Biochemist: Oily side chains favor burial, while charged ones resist losing their water. This site on the MTTase N-terminal domain of tRNA-2-methylthio-N(6)-dimethylallyladenosine synthase from Endomicrobium trichonymphae has both. How does a 71-residue minibinder accommodate them?

The target is: MNYLIETIGCQMNVCDSDMLVSIFSAYGASKANNLSEADVVILNTCSVRSQAEQKAFSYLGRVKEFKQKNPCIKIVVIGCMAERLGPNIKKRFSSVDLIIGAKDIGNAALKIMNLFRT

The starting binder is: HLEEFLRKFGKKVMQLKKKFFRKLRKKGIKSIAEANPEQRKFIRKAYRKMMREFKRSLRKELKEYLRKLNQ

Predicted starting complex, target first:
């Protein structure tokens, strides 16, 4: 599994990304350097600043366009914005495969791995 | 096997994050985003300590998981 993590937000979002990267590395997943290399794109979002929300929506728009041409890629949204706006994100971006709120972040690695089960 | 490992370690992630925020509350830090420079220094120190403990625990649990797979 090749993963790409885009982190938009505060220090706590960076913490969640660092922990997730550590777990993926521990069982042999590889970090992708761009969308074309990725099997999964993970957007880790902070909702405390409106600028961070705009960056997150812009990023989702670009990944949505990429997935239209590359439908096998999985799109995951985690973090505070996912917790607060999850249903709205899914409505606006139906191509998003998984939304994991901040209260459920401990299950993120498991839920993401389950996207790749046969 | 892998699912059990990920569930167990997911609980560990939550425990470590709870400990981190408890330390911040004891120092009177209510918002990381609005922290002053002295508070930011404390937050960085607490964060590094949390991440060291996290990575140590992950290596220990992964070693045990791999040992079980080889039985």
């Amino acid at each position: 599994m090749n993963y790409l993590i885009e982190t938009i937000g505060c220090q706590m979002n960076v913490c969640d990304s660092d922990m997730l990267v550590s777990i993926f590395s521990a069982y042999g997943a590889s970090k992708a350097n761009n969308l074309s290399e990725a099997d999964v794109v993970i957007l880790n979002t902070c909702s405390v600043r409106s600028q961070a929300e705009q960056k997150a929506f812009s990023y989702l728009g670009r990944v949505k366009e990429f997935k239209q041409k590359n439908p096998c890629i999985k799109i995951v949204v985690i973090g505070c914005m996912a917790e607060r706006l999850g249903p709205n994100i899914k409505k606006r971006f139906s191509s998003v495969d998984l939304i994991i709120g901040a209260k459920d972040i401990g299950n993120a690695a498991l839920k993401i791995m389950n996207l790749f089960r046969t | 096997h892998l699912e059990e490992f990920l569930r167990k370690f997911g609980k560990k992630v939550m425990q470590l994050k709870k400990k981190f925020f408890r330390k911040l509350r004891k120092k009177g830090i209510k918002s990381i985003a609005e922290a002053n420079p002295e508070q930011r220094k404390f937050i960085r120190k607490a964060y590094r300590k949390m991440m060291r403990e996290f990575k140590r625990s992950l290596r220990k649990e992964l070693k045990e998981y791999l040992r079980k797979l080889n039985q």

Structural biologist: All the structures and effects we discuss are computed predictions, plausible but unverified by measurement. Each step is compared with the parent sequence, the best so far, and only improvements carry forward.

Biochemist: Take Leu6Trp with Met14His, in the binder's first helix.

Structural biologist: Leu6 nestles against target Tyr27, Ala109, Leu110 and Met113, and Met14 against target Ile105 and Gly106. The pair is predicted to weaken binding. No reliable bound arrangement emerges, so I cannot describe new contacts or divide the blame.

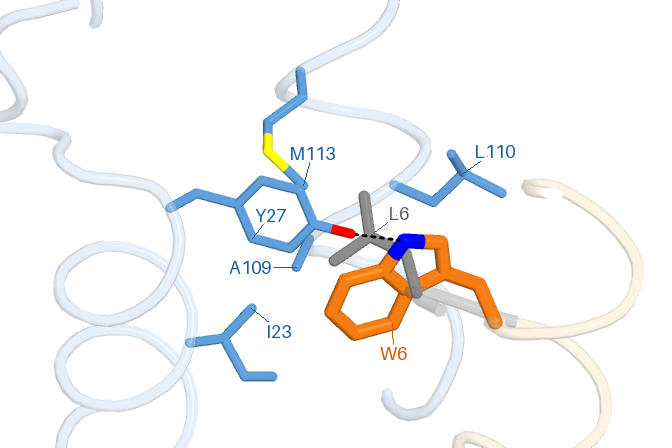
Leu6Trp near target Tyr27, Leu110 and Met113, with the old side chain gray, the new one orange and target residues blue. Each close-up shows one of several predicted models, with close polar atoms joined by dashes; the text follows the consensus of the predictions, so the two can differ.

Biochemist: What about Leu6Arg alone, at that same hydrophobic patch?

Structural biologist: It underperforms in silico, and the binder's placement is uncertain. Burying a charge among nonpolar side chains is probably costly.

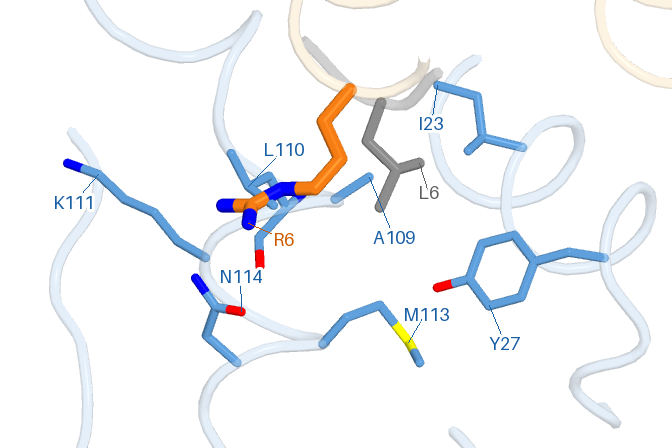
Leu6Arg, overlaid on the parent's pose, near target Tyr27, Leu110 and Met113.

Biochemist: And Met51Lys, in the second helix?

Structural biologist: Met51 lies against target Asp18 and Met19. Predicted binding is essentially unchanged. Lysine forms a salt bridge with Asp18, which may only repay the lost packing.

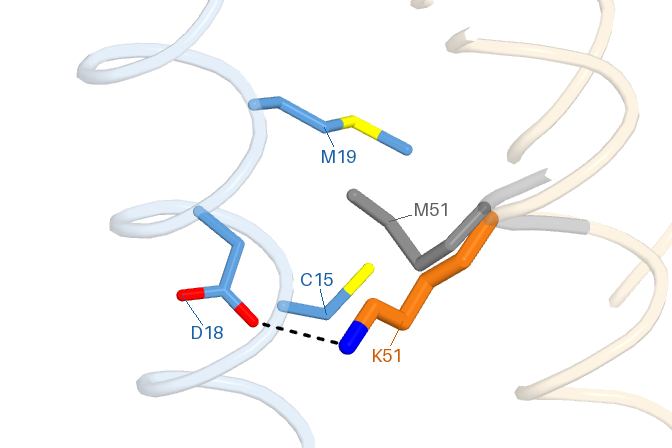
Met51Lys beside target Cys15, Asp18 and Met19.

Biochemist: How does Lys17Arg with Lys55Tyr fare?

Structural biologist: Lys17, in the first helix, forms a salt bridge with target Asp16 and touches Ile105; Lys55, in the second, grazes target Ser22. This variant is predicted to bind far more tightly and becomes the parent sequence. Arg17 keeps both contacts, while Tyr55 only brushes target Asp18 and Ser22. Binder Met14 gains target Lys103, and binder Tyr47 gains target Gln11 and a hydrogen bond to the Met12 backbone, though binder Leu58 loses target Ala26. Arginine's broad guanidinium group may engage the aspartate better, but neither swap is isolated.

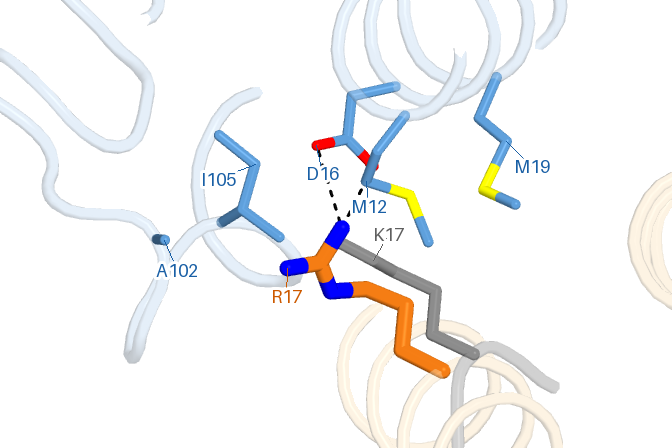
Lys17Arg near target Met12, Asp16 and Ile105.

Biochemist: Binder Met14 now touches target Lys103, Ile105 and Gly106. What does Met14Glu do?

Structural biologist: Predicted binding is weaker. Glutamate gives up that packing and sits near target Asp104, where the like charges probably repel.

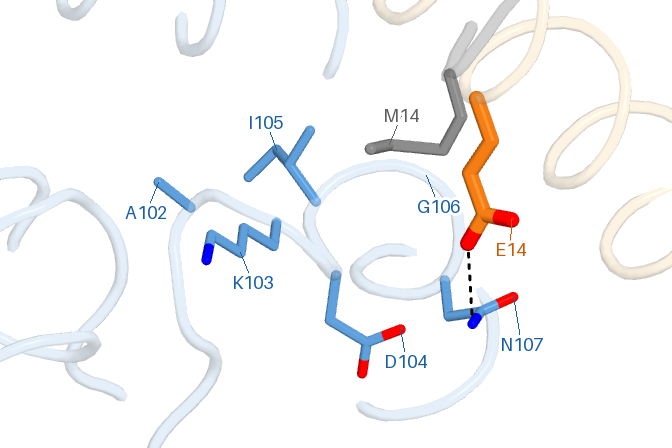
Met14Glu near target Lys103, Asp104 and Ile105.

Biochemist: And Gly10Ser, in the first helix?

Structural biologist: Gly10 just skims target Gly106. The swap is predicted to weaken binding sharply. Serine hydrogen-bonds to the Gly106 backbone and to target Asn107, which it also rests against. Binder Arg17 gains target Met12, while binder Met14 loses target Lys103. The added contacts don't explain the decline; perhaps a side chain here hinders the helix's close approach.

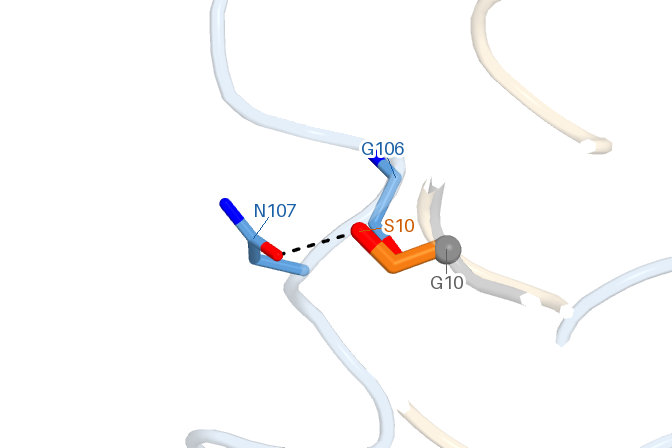
Gly10Ser beside target Gly106 and Asn107.

Biochemist: What about Leu62Lys, where the second helix meets target Ala26?

Structural biologist: It performs about the same in silico. Lysine still touches Ala26, presumably through its hydrocarbon stem, and binder Arg17 picks up target Met12.

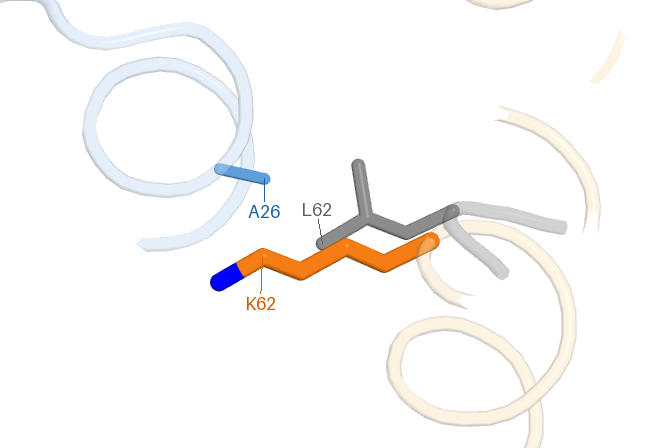
Leu62Lys beside target Ala26.

Biochemist: Suppose Val13Leu comes with Leu62Trp.

Structural biologist: Val13, in the first helix, contacts target Gly106, and Leu62 contacts target Ala26. Predicted binding is much weaker, with no dependable placement of the binder. Both swaps add bulk, but I cannot tell whether either or both are responsible.

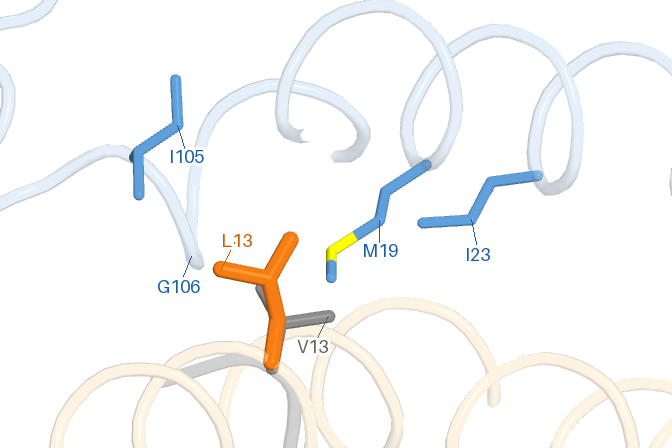
Val13Leu near target Met19, Ile23 and Gly106.

Biochemist: What happens with Tyr47Ala?

Structural biologist: Tyr47, in the second helix, lies against target Gln11, Met12 and Cys15 and hydrogen-bonds to the Met12 backbone. The swap is predicted to strengthen binding and joins the parent sequence. Alanine keeps only Gln11, but binder Arg17, Ile32 and Ile43 gain target Met12, Cys10 and Gln11, respectively. Removing the ring may let these neighbors settle closer.

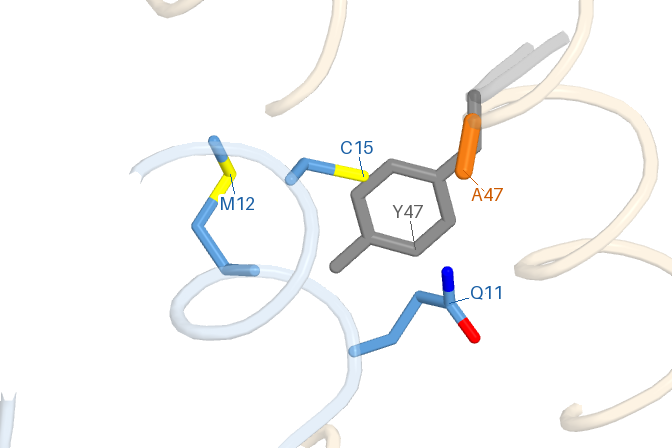
Tyr47Ala beside target Gln11, Met12 and Cys15.

Biochemist: Back at the glycine skimming target Gly106, what does Gly10Gln do?

Structural biologist: The variant is predicted to bind more weakly, although glutamine contacts target Gly106 and Asn107. The smaller serine costs more, so size alone is no explanation, but both results suggest this spot prefers no side chain.

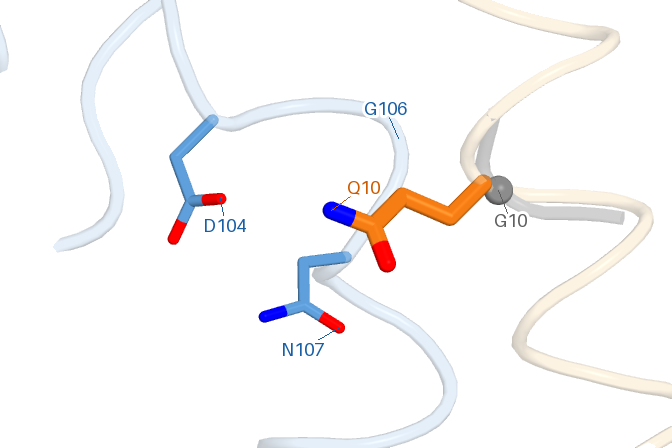
Gly10Gln near target Asp104, Gly106 and Asn107.

Biochemist: How about Met14Glu with Ala33Leu?

Structural biologist: Met14 rests on target Lys103, Ile105 and Gly106; Ala33, in the binder's loop, touches target Val48 and Arg49. The pair underperforms in silico. Leucine retains only Val48, and glutamate again approaches target Asp104. Given its earlier effect alone, Met14Glu could account for this.

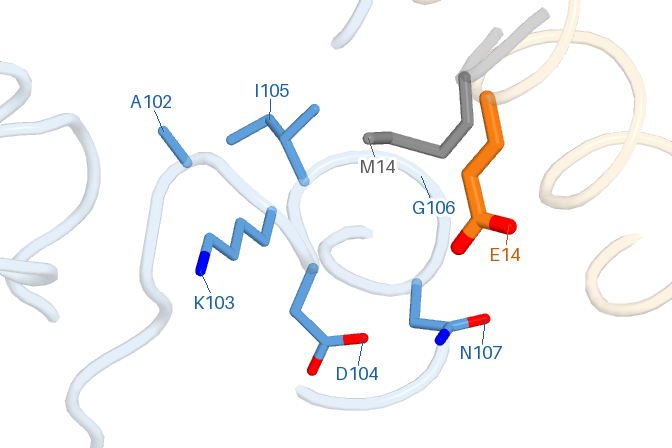
Met14Glu beside target Asp104, Ile105 and Gly106.

Biochemist: And Ala33Gly, removing the methyl group near target Val48 and Arg49?

Structural biologist: Predicted binding hardly moves. Glycine has no lasting target contact, suggesting that the alanine contributes little.

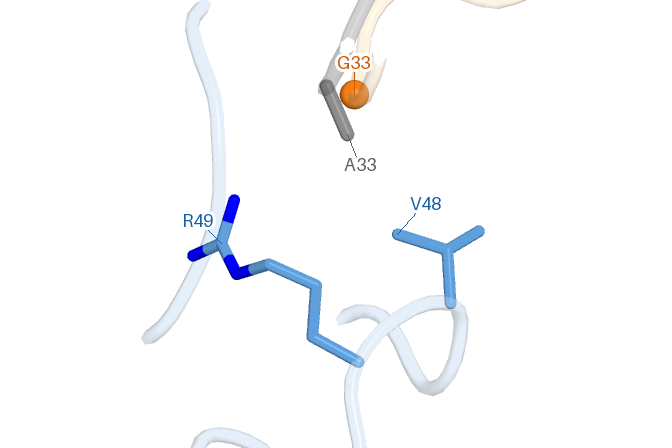
Ala33Gly near target Val48 and Arg49.

Biochemist: What does Leu6Pro with Arg17Val give?

Structural biologist: Leu6 touches target Tyr27, Leu110 and Met113. Arg17 touches target Met12, Met19 and Ile105 and pairs with Asp16. The variant is predicted to bind far more weakly and cannot be placed reliably. Proline may distort the helix, and valine cannot form the salt bridge, but their effects aren't separated.

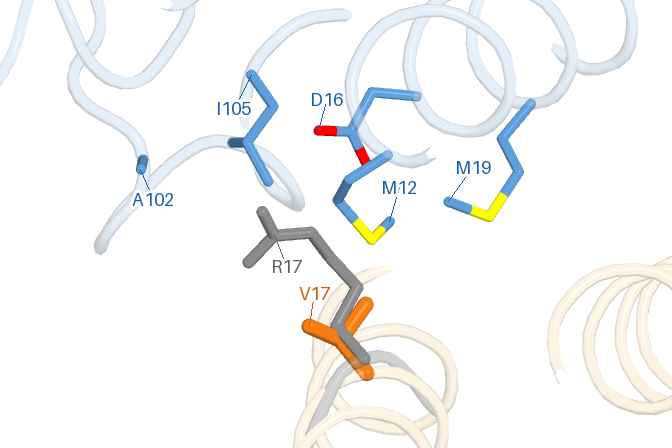
Arg17Val, overlaid on the parent's pose, near target Met12, Asp16 and Ile105.

Biochemist: And Met14Glu with Leu69Glu?

Structural biologist: Met14 has its usual target partners, Lys103, Ile105 and Gly106, while Leu69, late in the second helix, has no consistent partner. Predicted binding is weaker. Glu69 also stays uninvolved, so the likelier cause is again Glu14 beside target Asp104.

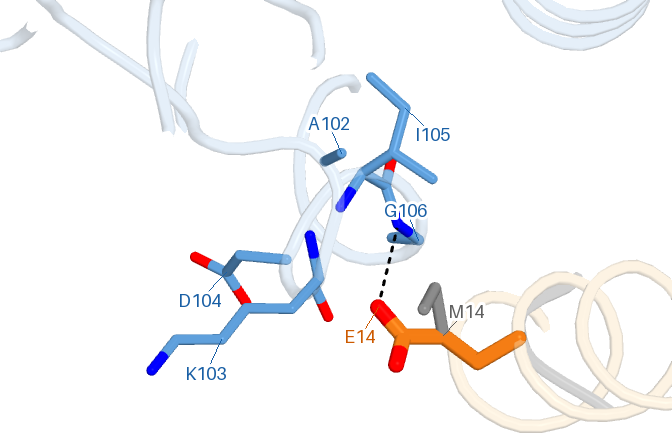
Met14Glu near target Lys103, Asp104 and Gly106.

Biochemist: Phe9, in the binder's first helix, leans on target Ile23. What about Phe9Val?

Structural biologist: It outperforms in silico and enters the parent sequence. Valine also touches Ile23, so the contacts don't explain the gain; a smaller side chain may simply fit more easily.

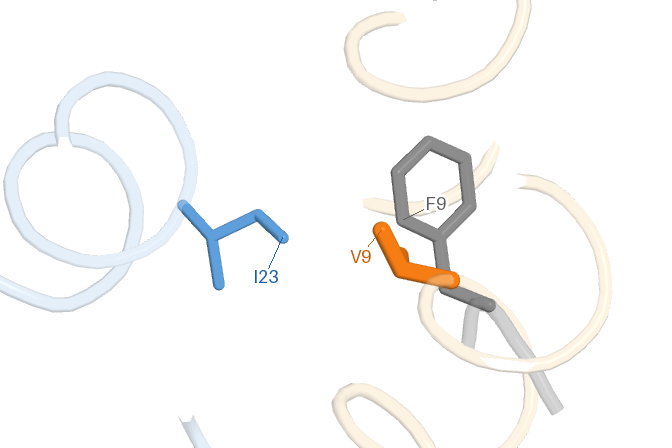
Phe9Val beside target Ile23.

Biochemist: What does Val13Trp do?

Structural biologist: Val13 now touches target Met19 and Gly106. Predicted binding stays about level, so valine remains. Tryptophan reaches target Met12, Cys15, Asp16 and Met19, hydrogen-bonding to Asp16, and binder Tyr55 gains target Ser22. However, binder Met14, Met51 and Phe54 lose target Lys103, Met19 and Ser22, respectively. The gains and losses plausibly cancel.

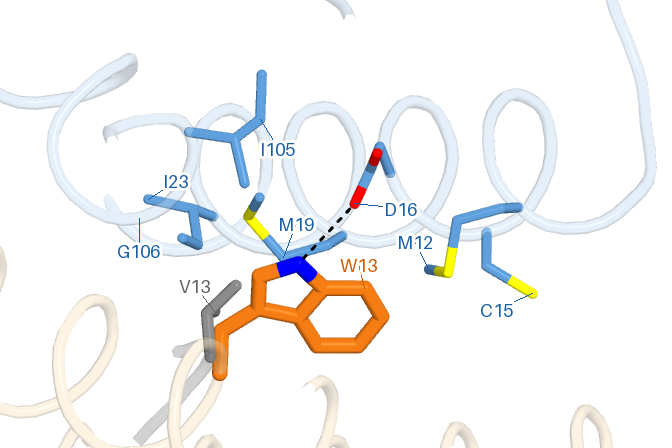
Val13Trp among target Met12, Cys15, Asp16 and Met19.

Biochemist: How about Val9Leu with Arg44Leu?

Structural biologist: Val9 contacts target Ile23, and Arg44, in the second helix, scarcely reaches target Gln11. This step roughly matches the parent sequence in silico. Leu9 keeps Ile23, Leu44 settles against Gln11, and binder Phe5 gains target Ala26. Both leucines seem tolerated, though opposing effects could be hidden.

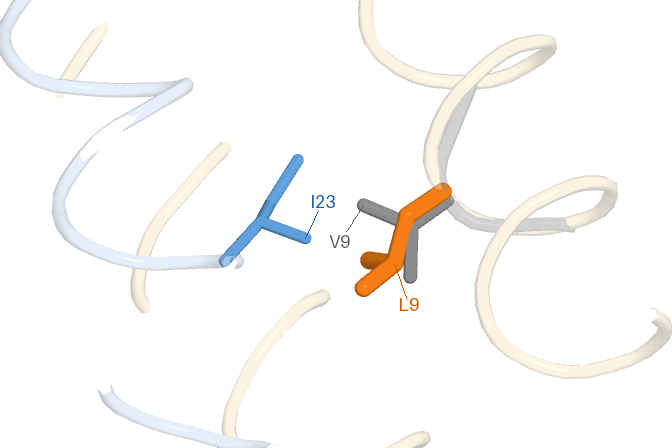
Val9Leu beside target Ile23.

Biochemist: What about Leu6Trp by itself?

Structural biologist: Leu6 sits among target Tyr27, Ala109, Leu110 and Met113. The swap is predicted to weaken binding greatly. Tryptophan keeps those partners and adds target Ile23, but binder Leu2 and Glu3 lose target Met113 and Leu110, respectively. The large ring probably levers the start of the helix away.

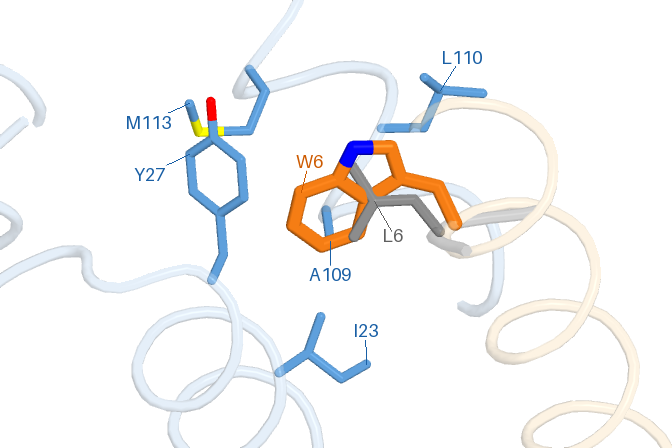
Leu6Trp among target Ile23, Tyr27, Leu110 and Met113.

Biochemist: And Pro37Glu?

Structural biologist: Pro37, early in the second helix, makes no persistent target contact. Predicted binding is much the same. Glutamate makes none either, presumably because the position lies outside the interface.

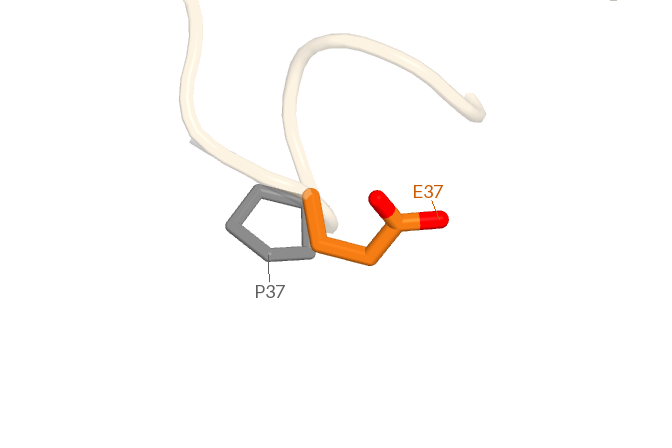
Pro37Glu, with no target residue close enough to draw.

Biochemist: Which design ranks highest overall?

Structural biologist: The one carrying Phe9Val, Lys17Arg, Tyr47Ala and Lys55Tyr. It is predicted to bind far more tightly than the start, with a confidently modelled interface.

Its sequence is: HLEEFLRKVGKKVMQLRKKFFRKLRKKGIKSIAEANPEQRKFIRKAARKMMREFYRSLRKELKEYLRKLNQ

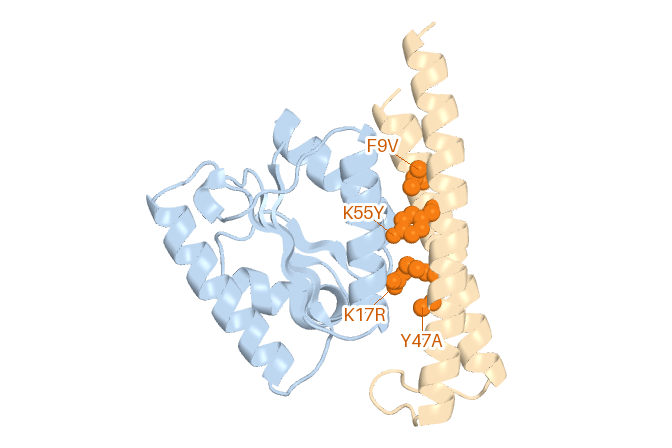
The final complex, with the target pale blue, the binder pale orange and side chains that differ from the start as orange spheres.

Biochemist: So what does this target want from a binder?

Structural biologist: The predictions favor closely fitted hydrophobic packing with a well-placed positive charge. On the binder's first helix, that means leucine at 6 against target Tyr27, Leu110 and Met113, an aliphatic residue such as valine at 9, glycine at 10, and methionine at 14 beside target Ile105. Arginine at 17 pairs with target Asp16, though its predicted benefit is seen only alongside tyrosine at 55.

On the second helix, they favor alanine over tyrosine at 47. Binder Met50, Met51 and Phe54 cover the target helix from Met12 to Ile23, helped at Met12 by Phe20 and Phe21 of the binder's first helix; of these, only Met51 is varied. Binder positions 13, 33, 37, 51 and 62 each tolerate a swap without gain.

The predictions argue against tryptophan or arginine at 6, side chains at 10, and a negative charge at 14 near target Asp104. Extra contacts at one position count for little if its neighbors lose theirs.